# Side-chain replacements in a nanobody against a phage baseplate plug family protein

Target, a phage baseplate plug family protein: MEINIIDLKSSDIPCRKKLTIKDETFLLDIKYRGYDERLVVDLYDEFENILGVGEKLVFGVPVFYYMLFDTKGNYNAKFPKQYIIPWSEDGKEKEINLENLGKEWFLGIFDI

Starting nanobody, numbered sequentially along the chain: EVQLVESGGGLVQAGGSLRLSCVASGIDVESSTLAWYRQPPGNERDWVATIILLFIDYADSVKGRFTVSRDNAKNTLYLQMNSLEPEDTATYYCWDRSSNIWGQGTLVTVSS

Predicted complex (target, then binder):
């Protein structure tokens, strides 16, 4: 399986990545939260309207999963038309932490 | 091009178990967003579970009793149903989000 990857290293954090997904532009802020030592993301549309904030990165869990679908199962049209998922090259679970970013795990972009 | 074929339905006593299969062609179950839905007699189709890579989400009514899995070599999605109740009686469908293709369904009847 060939996987598109958001270009990120531990030395980049905190940063904002401009993403083009299916001809739409989004802003993804990646931050390190010191007290619990977790990576979190905020997502904005191209005009900096908030789509979601404070999502903790978890291996294999689509970013903002519980906001992607409404209660009827319809996809939320404001969100990117591809999943953003913390993943690994071999598809096996890795610890999601700053030290291992770009070494053991990465943010992958996956078709819905 | 995309085809989904469910099987494994039947009559089972309350408290019993049953495993449903959904054999796919035209897509890869490994990388596809797939779901199980069910339609009780005389009712609307209800969401049961969704799988995205390793991430699986379940409806509250089946959580802890039903398990989704797949066999990538056989390109098959499974629904293991345990502790079945009469309320689980329904036609079960698998669904591919990207193509919006449904299988033909397989009937599960749970008797008391």
């Amino acid at each position: 399986m060939e996987i598109n990857i958001i270009d990120l290293k531990s030395s980049d954090i905190p940063c904002r990545k401009k993403l083009t997904i299916k001809d739409e532009t989004f802003l993804l802020d990646i931050k390190y939260r010191g007290y619990d030592e977790r990576l979190v993301v905020d997502l904005y549309d191209e005009f900096e309207n908030i789509l979601g904030v404070g999502e903790k990165l978890v291996f294999g869990v689509p970013v903002f999963y519980y906001m992607l679908f409404d209660t009827k199962g319809n996809y939320n049209a404001k969100f990117p038309k591809q999943y953003i998922i913390p993943w690994s090259e071999d598809g096996k679970e890795k610890e999601i932490n700053l030290e291992n970013l770009g070494k053991e795990w990465f943010l992958g972009i996956f078709d819905i | 091009e995309v085809q989904l074929v469910e099987s494994g339905g039947g009559l089972v006593q309350a408290g019993g178990s049953l495993r449903l299969s959904c054999v796919a062609s035209g897509i890869d179950v490994e990388s596809s967003t797939l779901a199980w839905y069910r339609q009780p007699p005389g009712n609307e189709r209800d969401w049961v579970a969704t799988i995205i890579l390793l991430f699986i989400d379940y409806a509250d009514s089946v959580k802890g009793r039903f398990t989704v899995s797949r066999d990538n070599a056989k390109n098959t999605l499974y629904l293991q149903m345990n502790s079945l109740e009469p309320e689980d009686t329904a036609t079960y469908y698998c669904w591919d989000r990207s193509s919006n293709i449904w299988g033909q369904g397989t009937l599960v009847t749970v008797s008391s």

All structures and outcomes described here are unverified predictions from a structural model, not measurements.

## Round 1: R97W

The R97W variant was predicted to engage the target more strongly than the starting design did. In the binder's CDR3, R97 had rested against target F69 and I112 and hydrogen-bonded to the backbone of G73. Tryptophan gave up that bond, kept the other contacts and added target Y75, while binder T33 came to touch target I112. A broad aromatic ring probably suited these aromatic neighbours better than a flexible, charged chain. The variant became the current lead.

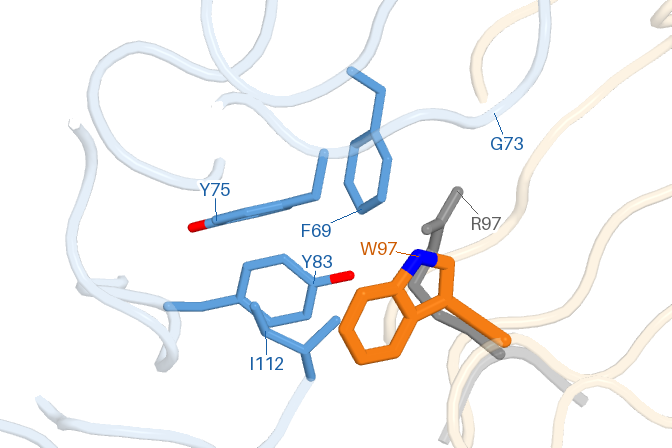
R97W near target F69, G73, Y75, Y83 and I112, with the old side chain gray, the new one orange and target residues blue. The close-ups each come from a single predicted structure, whose polar contacts are dashed; the text counts only contacts that most of the models share.

## Round 2: S31T

For S31T, predicted binding was about on par with that of the current lead. Serine and threonine at this CDR1 position both touched target M1, so the extra methyl group apparently added little. The replacement was not kept.

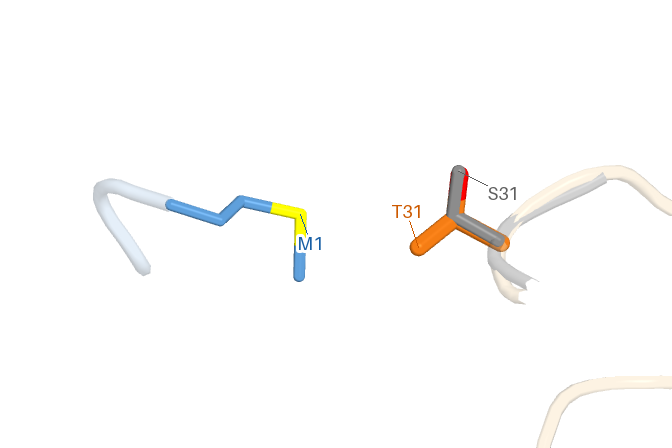
S31T beside target M1.

## Round 3: S31G/I52V/D57P

Between S31G/I52V/D57P and the current lead, the predicted advantage lay heavily with the lead. The variant could not be placed reliably on the target. Binder S31 had touched target M1. In CDR2, I52 had sat against target P62, Y65 and Y83, and D57 had both leaned on and hydrogen-bonded to Y65. The replacements removed a side chain, shortened another and exchanged a hydrogen-bonding group for a rigid ring, but their effects could not be separated.

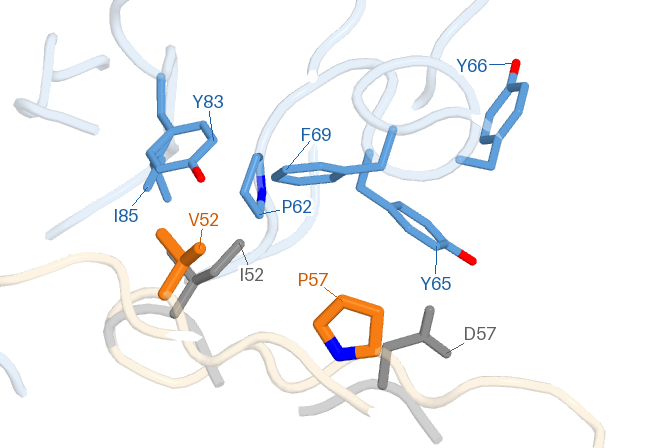
I52V and D57P near target P62, Y65, Y66, F69, Y83 and I85.

## Round 4: F55L

Taken alone, F55L was expected to bind far less tightly than the current lead. F55 in CDR2 had covered target V61 and P62 in a loop and Y65 in a helix. With leucine, no dependable binding arrangement emerged. Greasiness alone seemed insufficient here, perhaps because a flat ring fits against proline and tyrosine in a way that a smaller, branched chain cannot.

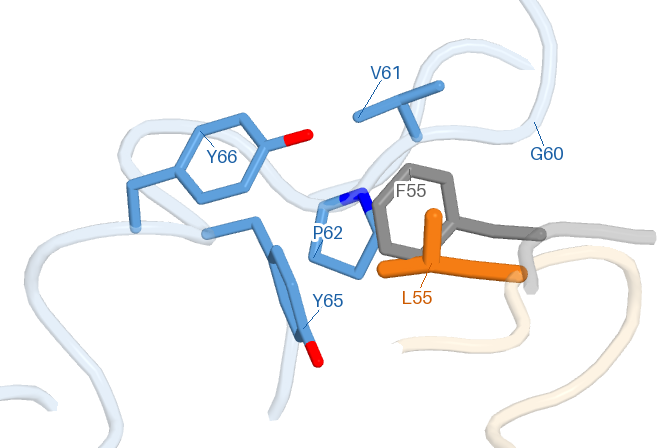
F55L near target G60, V61, P62, Y65 and Y66.

## Round 5: T33S

On evaluation, T33S was predicted to bind more strongly than the current lead. T33 in CDR1 had hydrogen-bonded to target Y83 and touched I112. Serine kept the bond and settled against Y83 itself, leaving I112.

Nearby, binder L53 gained target I112, binder W97 exchanged I112 for K81, and framework E44 formed a salt bridge with target K72. Removing a methyl group while keeping the hydroxyl may have let the surfaces seat better. The current lead now carried T33S/R97W.

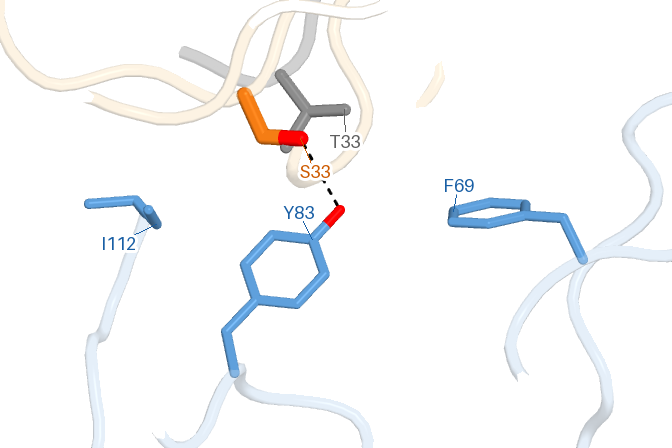
T33S near target F69, Y83 and I112.

## Round 6: S98R

The S98R variant was modelled as engaging the target far less strongly than the current lead did. S98 in CDR3 had hydrogen-bonded to the backbone of I112, the target's last residue. Arginine instead lay against target D111 and formed a salt bridge with it.

Binder I52 and W97 gained contact with target I112, and the backbones of binder W47 and target T71 formed a hydrogen bond. However, the hydrogen bonds from binder Y37 to the target's G73 backbone and from binder D57 to target Y65 disappeared. In this setting, the new charge pair seemed to come with a costly shift elsewhere, and the lead was unchanged.

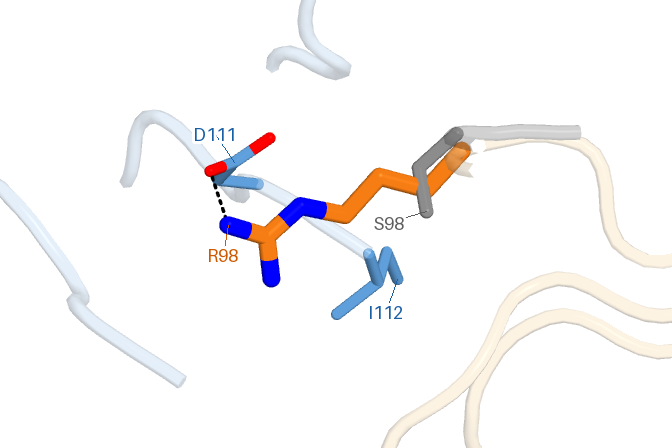
S98R beside target D111 and I112.

## Round 7: D57I

With D57I, computed binding was far weaker than that of the current lead, and the model found no trustworthy placement. Isoleucine could offer a nonpolar surface to target Y65 but could not reproduce the aspartate's hydrogen bond, a plausible reason for the drop.

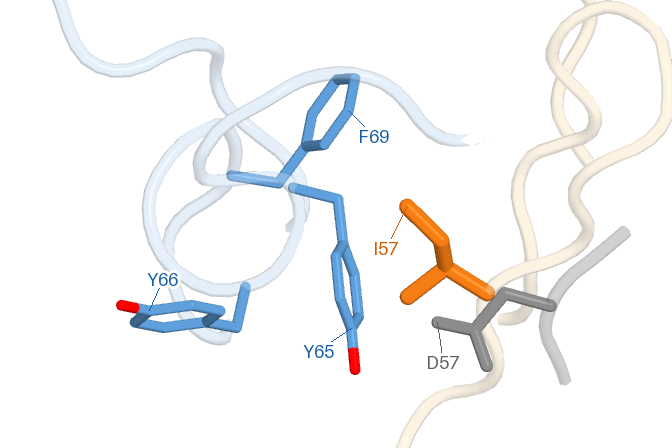
D57I near target Y65, Y66 and F69.

## Round 8: S98G

Comparing S98G with the current lead, the prediction favored the lead by a wide margin. The variant's position on the target was left uncertain. Glycine removed the side chain that could hydrogen-bond to the backbone of target I112, and it may also have loosened CDR3.

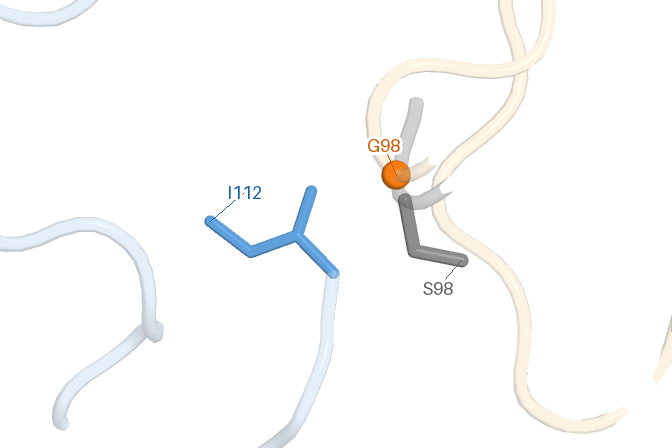
S98G beside target I112.

## Round 9: D57F

On its own, D57F was expected to hold the target much less tightly than the current lead. No convincing complex emerged. Although phenylalanine can stack with tyrosine, it lacked the hydrogen-bonding group that D57 had offered target Y65. Together with D57I, this suggested that nonpolar bulk was no substitute for that polar contact.

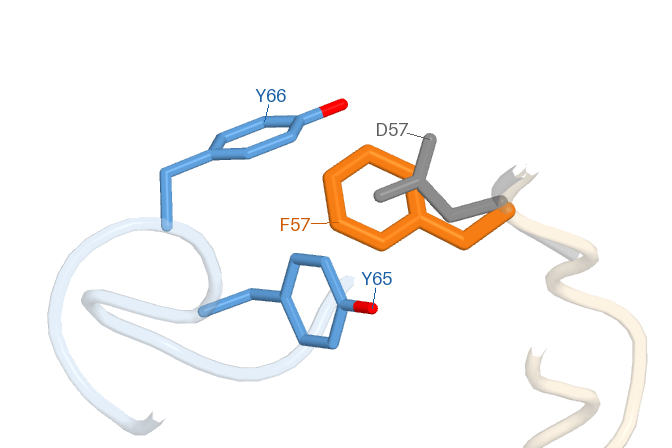
D57F, laid onto the earlier design's pose, near target Y65 and Y66.

## Round 10: S31D/L54I/S98R

When S31D/L54I/S98R was evaluated, it was predicted to bind more strongly than the current lead. Binder D31 touched target M1, as serine had. In CDR2, L54 had contacted only target W87, whereas isoleucine, which branches closer to the backbone, also reached F59 and G60. Binder R98 lay against target D111 and I112 and hydrogen-bonded to the D111 backbone, in place of serine's bond to the I112 backbone.

S98R alone had been strongly unfavorable, so its effect appeared to depend on the accompanying changes. The wider reach of I54 may have helped, but no replacement could be credited individually. All three joined T33S/R97W in the current lead.

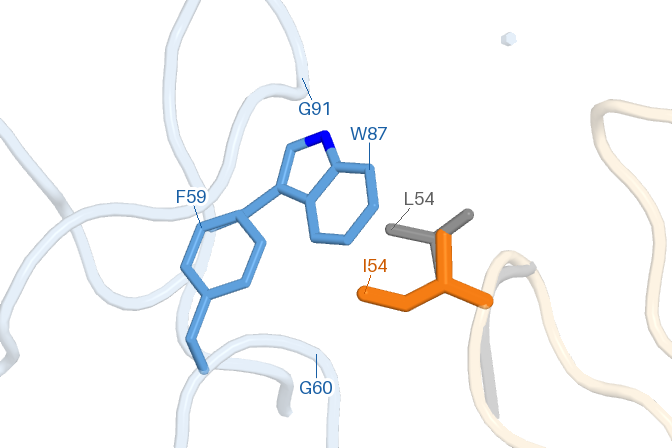
L54I near target F59, G60, W87 and G91.

## Round 11: L53R

The L53R variant was predicted to engage the target much more weakly than the current lead did, and it had no reliable docking position. L53 in CDR2 had nestled among target M1, W87, F110 and I112. Arginine probably fitted poorly because it brought a long, charged chain into this hydrophobic cluster.

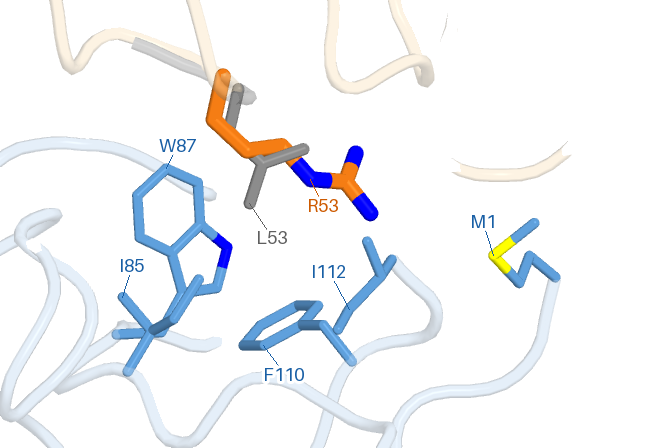
L53R near target M1, I85, W87, F110 and I112.

## Round 12: S32I/T50A/L53N

For S32I/T50A/L53N, modelled binding fell far below that of the current lead, and the arrangement of the complex was unresolved. S32 in CDR1 had only grazed target I112, and T50 in CDR2 had only grazed Y65. Putting polar asparagine into the hydrophobic site of binder L53 was the most obvious suspect, although the other replacements could have contributed.

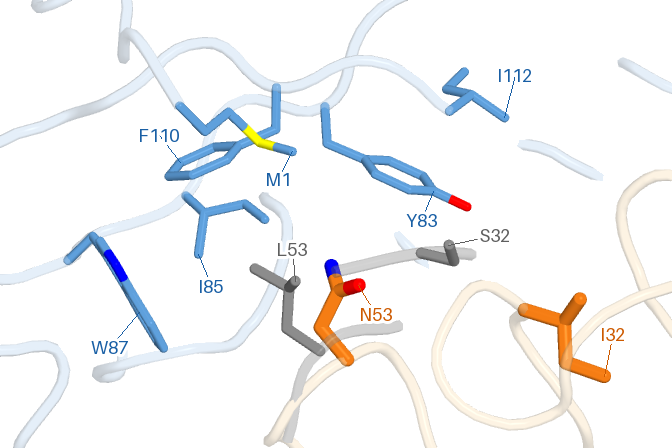
L53N and S32I near target M1, Y83, I85, W87, F110 and I112.

## Round 13: L53I

Between L53I and the current lead, the computed advantage went to the lead by a large margin. Isoleucine retained target W87 and F110 but lost M1 and I112. Binder W97 and R98 picked up a contact and a backbone hydrogen bond, respectively, with target I112. Meanwhile, binder Y37 left target G73, binder W97 left K81, and binder D57 lost its hydrogen bond to Y65. Since these isomers differ in branching, the site appeared to need leucine's shape as well as its hydrophobicity.

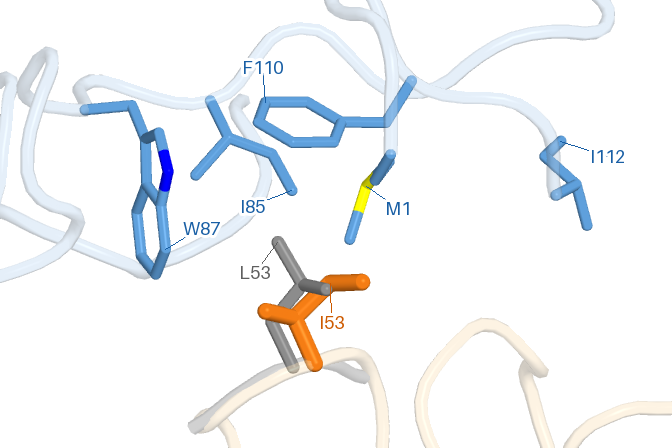
L53I near target M1, I85, W87, F110 and I112.

## Round 14: T50F

By itself, T50F was expected to bind far less tightly than the current lead. The model could not settle on a complex. Binder T50 had made only marginal contact with target Y65, so lost contacts hardly explained the result. The large ring may have crowded the interface or disturbed the binder's own structure.

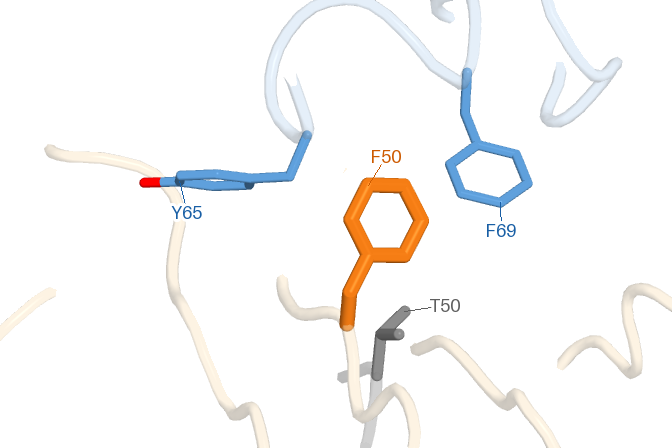
T50F near target Y65 and F69.

## Round 15: I52V

On evaluation, I52V was predicted to bind much more weakly than the current lead, with no secure placement on the target. Binder I52 had spanned target P62, Y65 and Y83. Valine, one carbon smaller, may have been too short to fill that space. This change might also have been enough to account for the result of round 3.

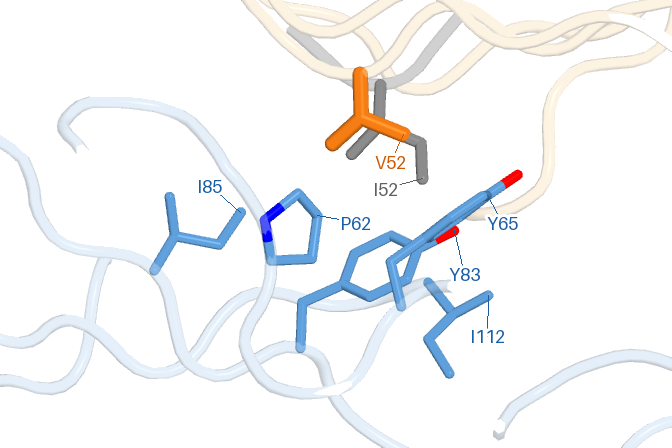
I52V near target P62, Y65, Y83, I85 and I112.

## Round 16: I52A/D57E/W97Y

The I52A/D57E/W97Y variant was computed to engage the target far less strongly than the current lead did. Its binding geometry remained uncertain. Alanine cut back binder position 52 even further than valine had, and glutamate lengthened the side chain that bonded to target Y65. Tyrosine offered a smaller ring where binder W97 had met target F69, Y75, K81 and Y83. Given I52V, the alanine was a likely contributor, but the other replacements could not be judged separately.

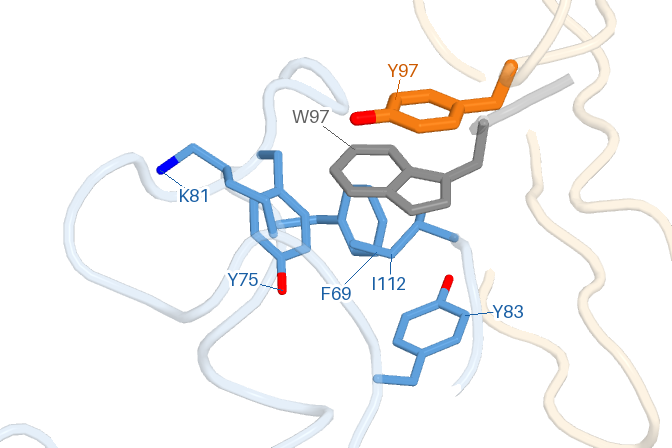
W97Y near target F69, Y75, K81, Y83 and I112.

## Round 17: W97Q

With W97Q, predicted binding was weaker than that of the current lead. Glutamine still touched target Y83 and added a hydrogen bond to it, but lost F69, Y75 and K81. Binder S33 also lost its close fit against target Y83. As with the original arginine, a flexible, polar chain seemed to serve this site less well than tryptophan's broad surface, and the replacement was not kept.

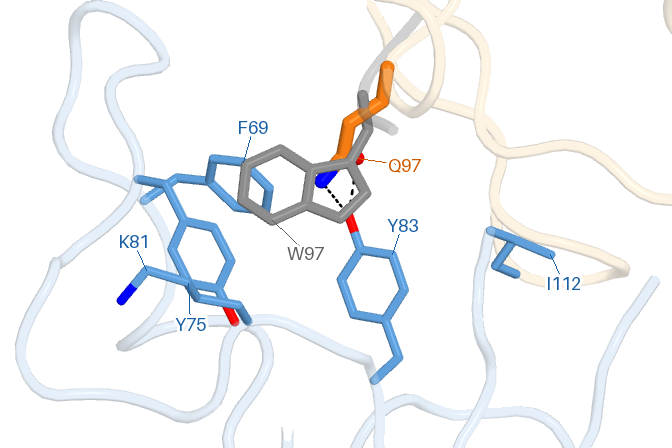
W97Q near target F69, Y75, K81, Y83 and I112.

## The final design

The best design came from round 10 and carried S31D/T33S/L54I/R97W/S98R. It was predicted to bind far better than the starting nanobody, and its interface was modelled with confidence.

Final sequence: EVQLVESGGGLVQAGGSLRLSCVASGIDVEDSSLAWYRQPPGNERDWVATIILIFIDYADSVKGRFTVSRDNAKNTLYLQMNSLEPEDTATYYCWDWRSNIWGQGTLVTVSS

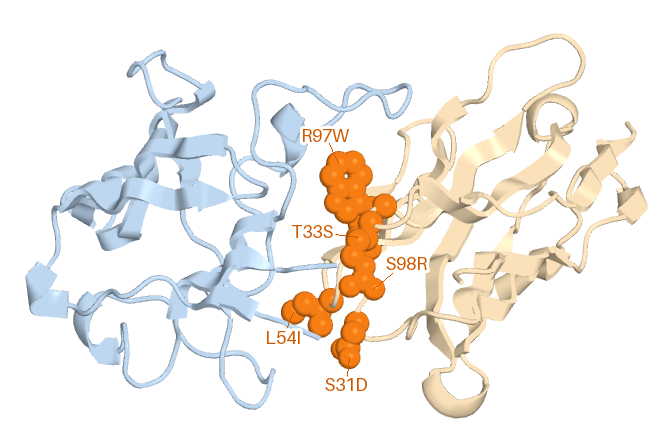
The whole final complex, with the target pale blue, the binder pale orange and side chains that differ from the start as orange spheres.

## What this target wants from a binder

The predictions favored a closely fitted, largely hydrophobic CDR2. Binder position 52 suited isoleucine against target P62, Y65 and Y83. Position 53 suited leucine among target M1, W87, F110 and I112, and position 55 suited phenylalanine over target V61, P62 and Y65. In CDR3, the large aromatic ring of W97 was preferred against target F69, Y75, K81 and Y83.

The favored polar contacts were binder D57 bonding to target Y65 and the small hydroxyl side chain of binder S33 bonding to target Y83. Binder I54, beside target F59, G60 and W87, and R98, at the target's C-terminus, were supported only in combination with D31. Position 31 tolerated serine or threonine about equally. In the framework, Y37 touched target G73 and D46 formed a salt bridge with target K72, though neither was varied.

The predictions argued against shrinking binder position 52 or 55, adding charge or changing the branching at 53, and placing a bulky ring at 50. They also disfavored nonpolar side chains at 57, flexible polar ones at 97, and glycine or an unaccompanied arginine at 98.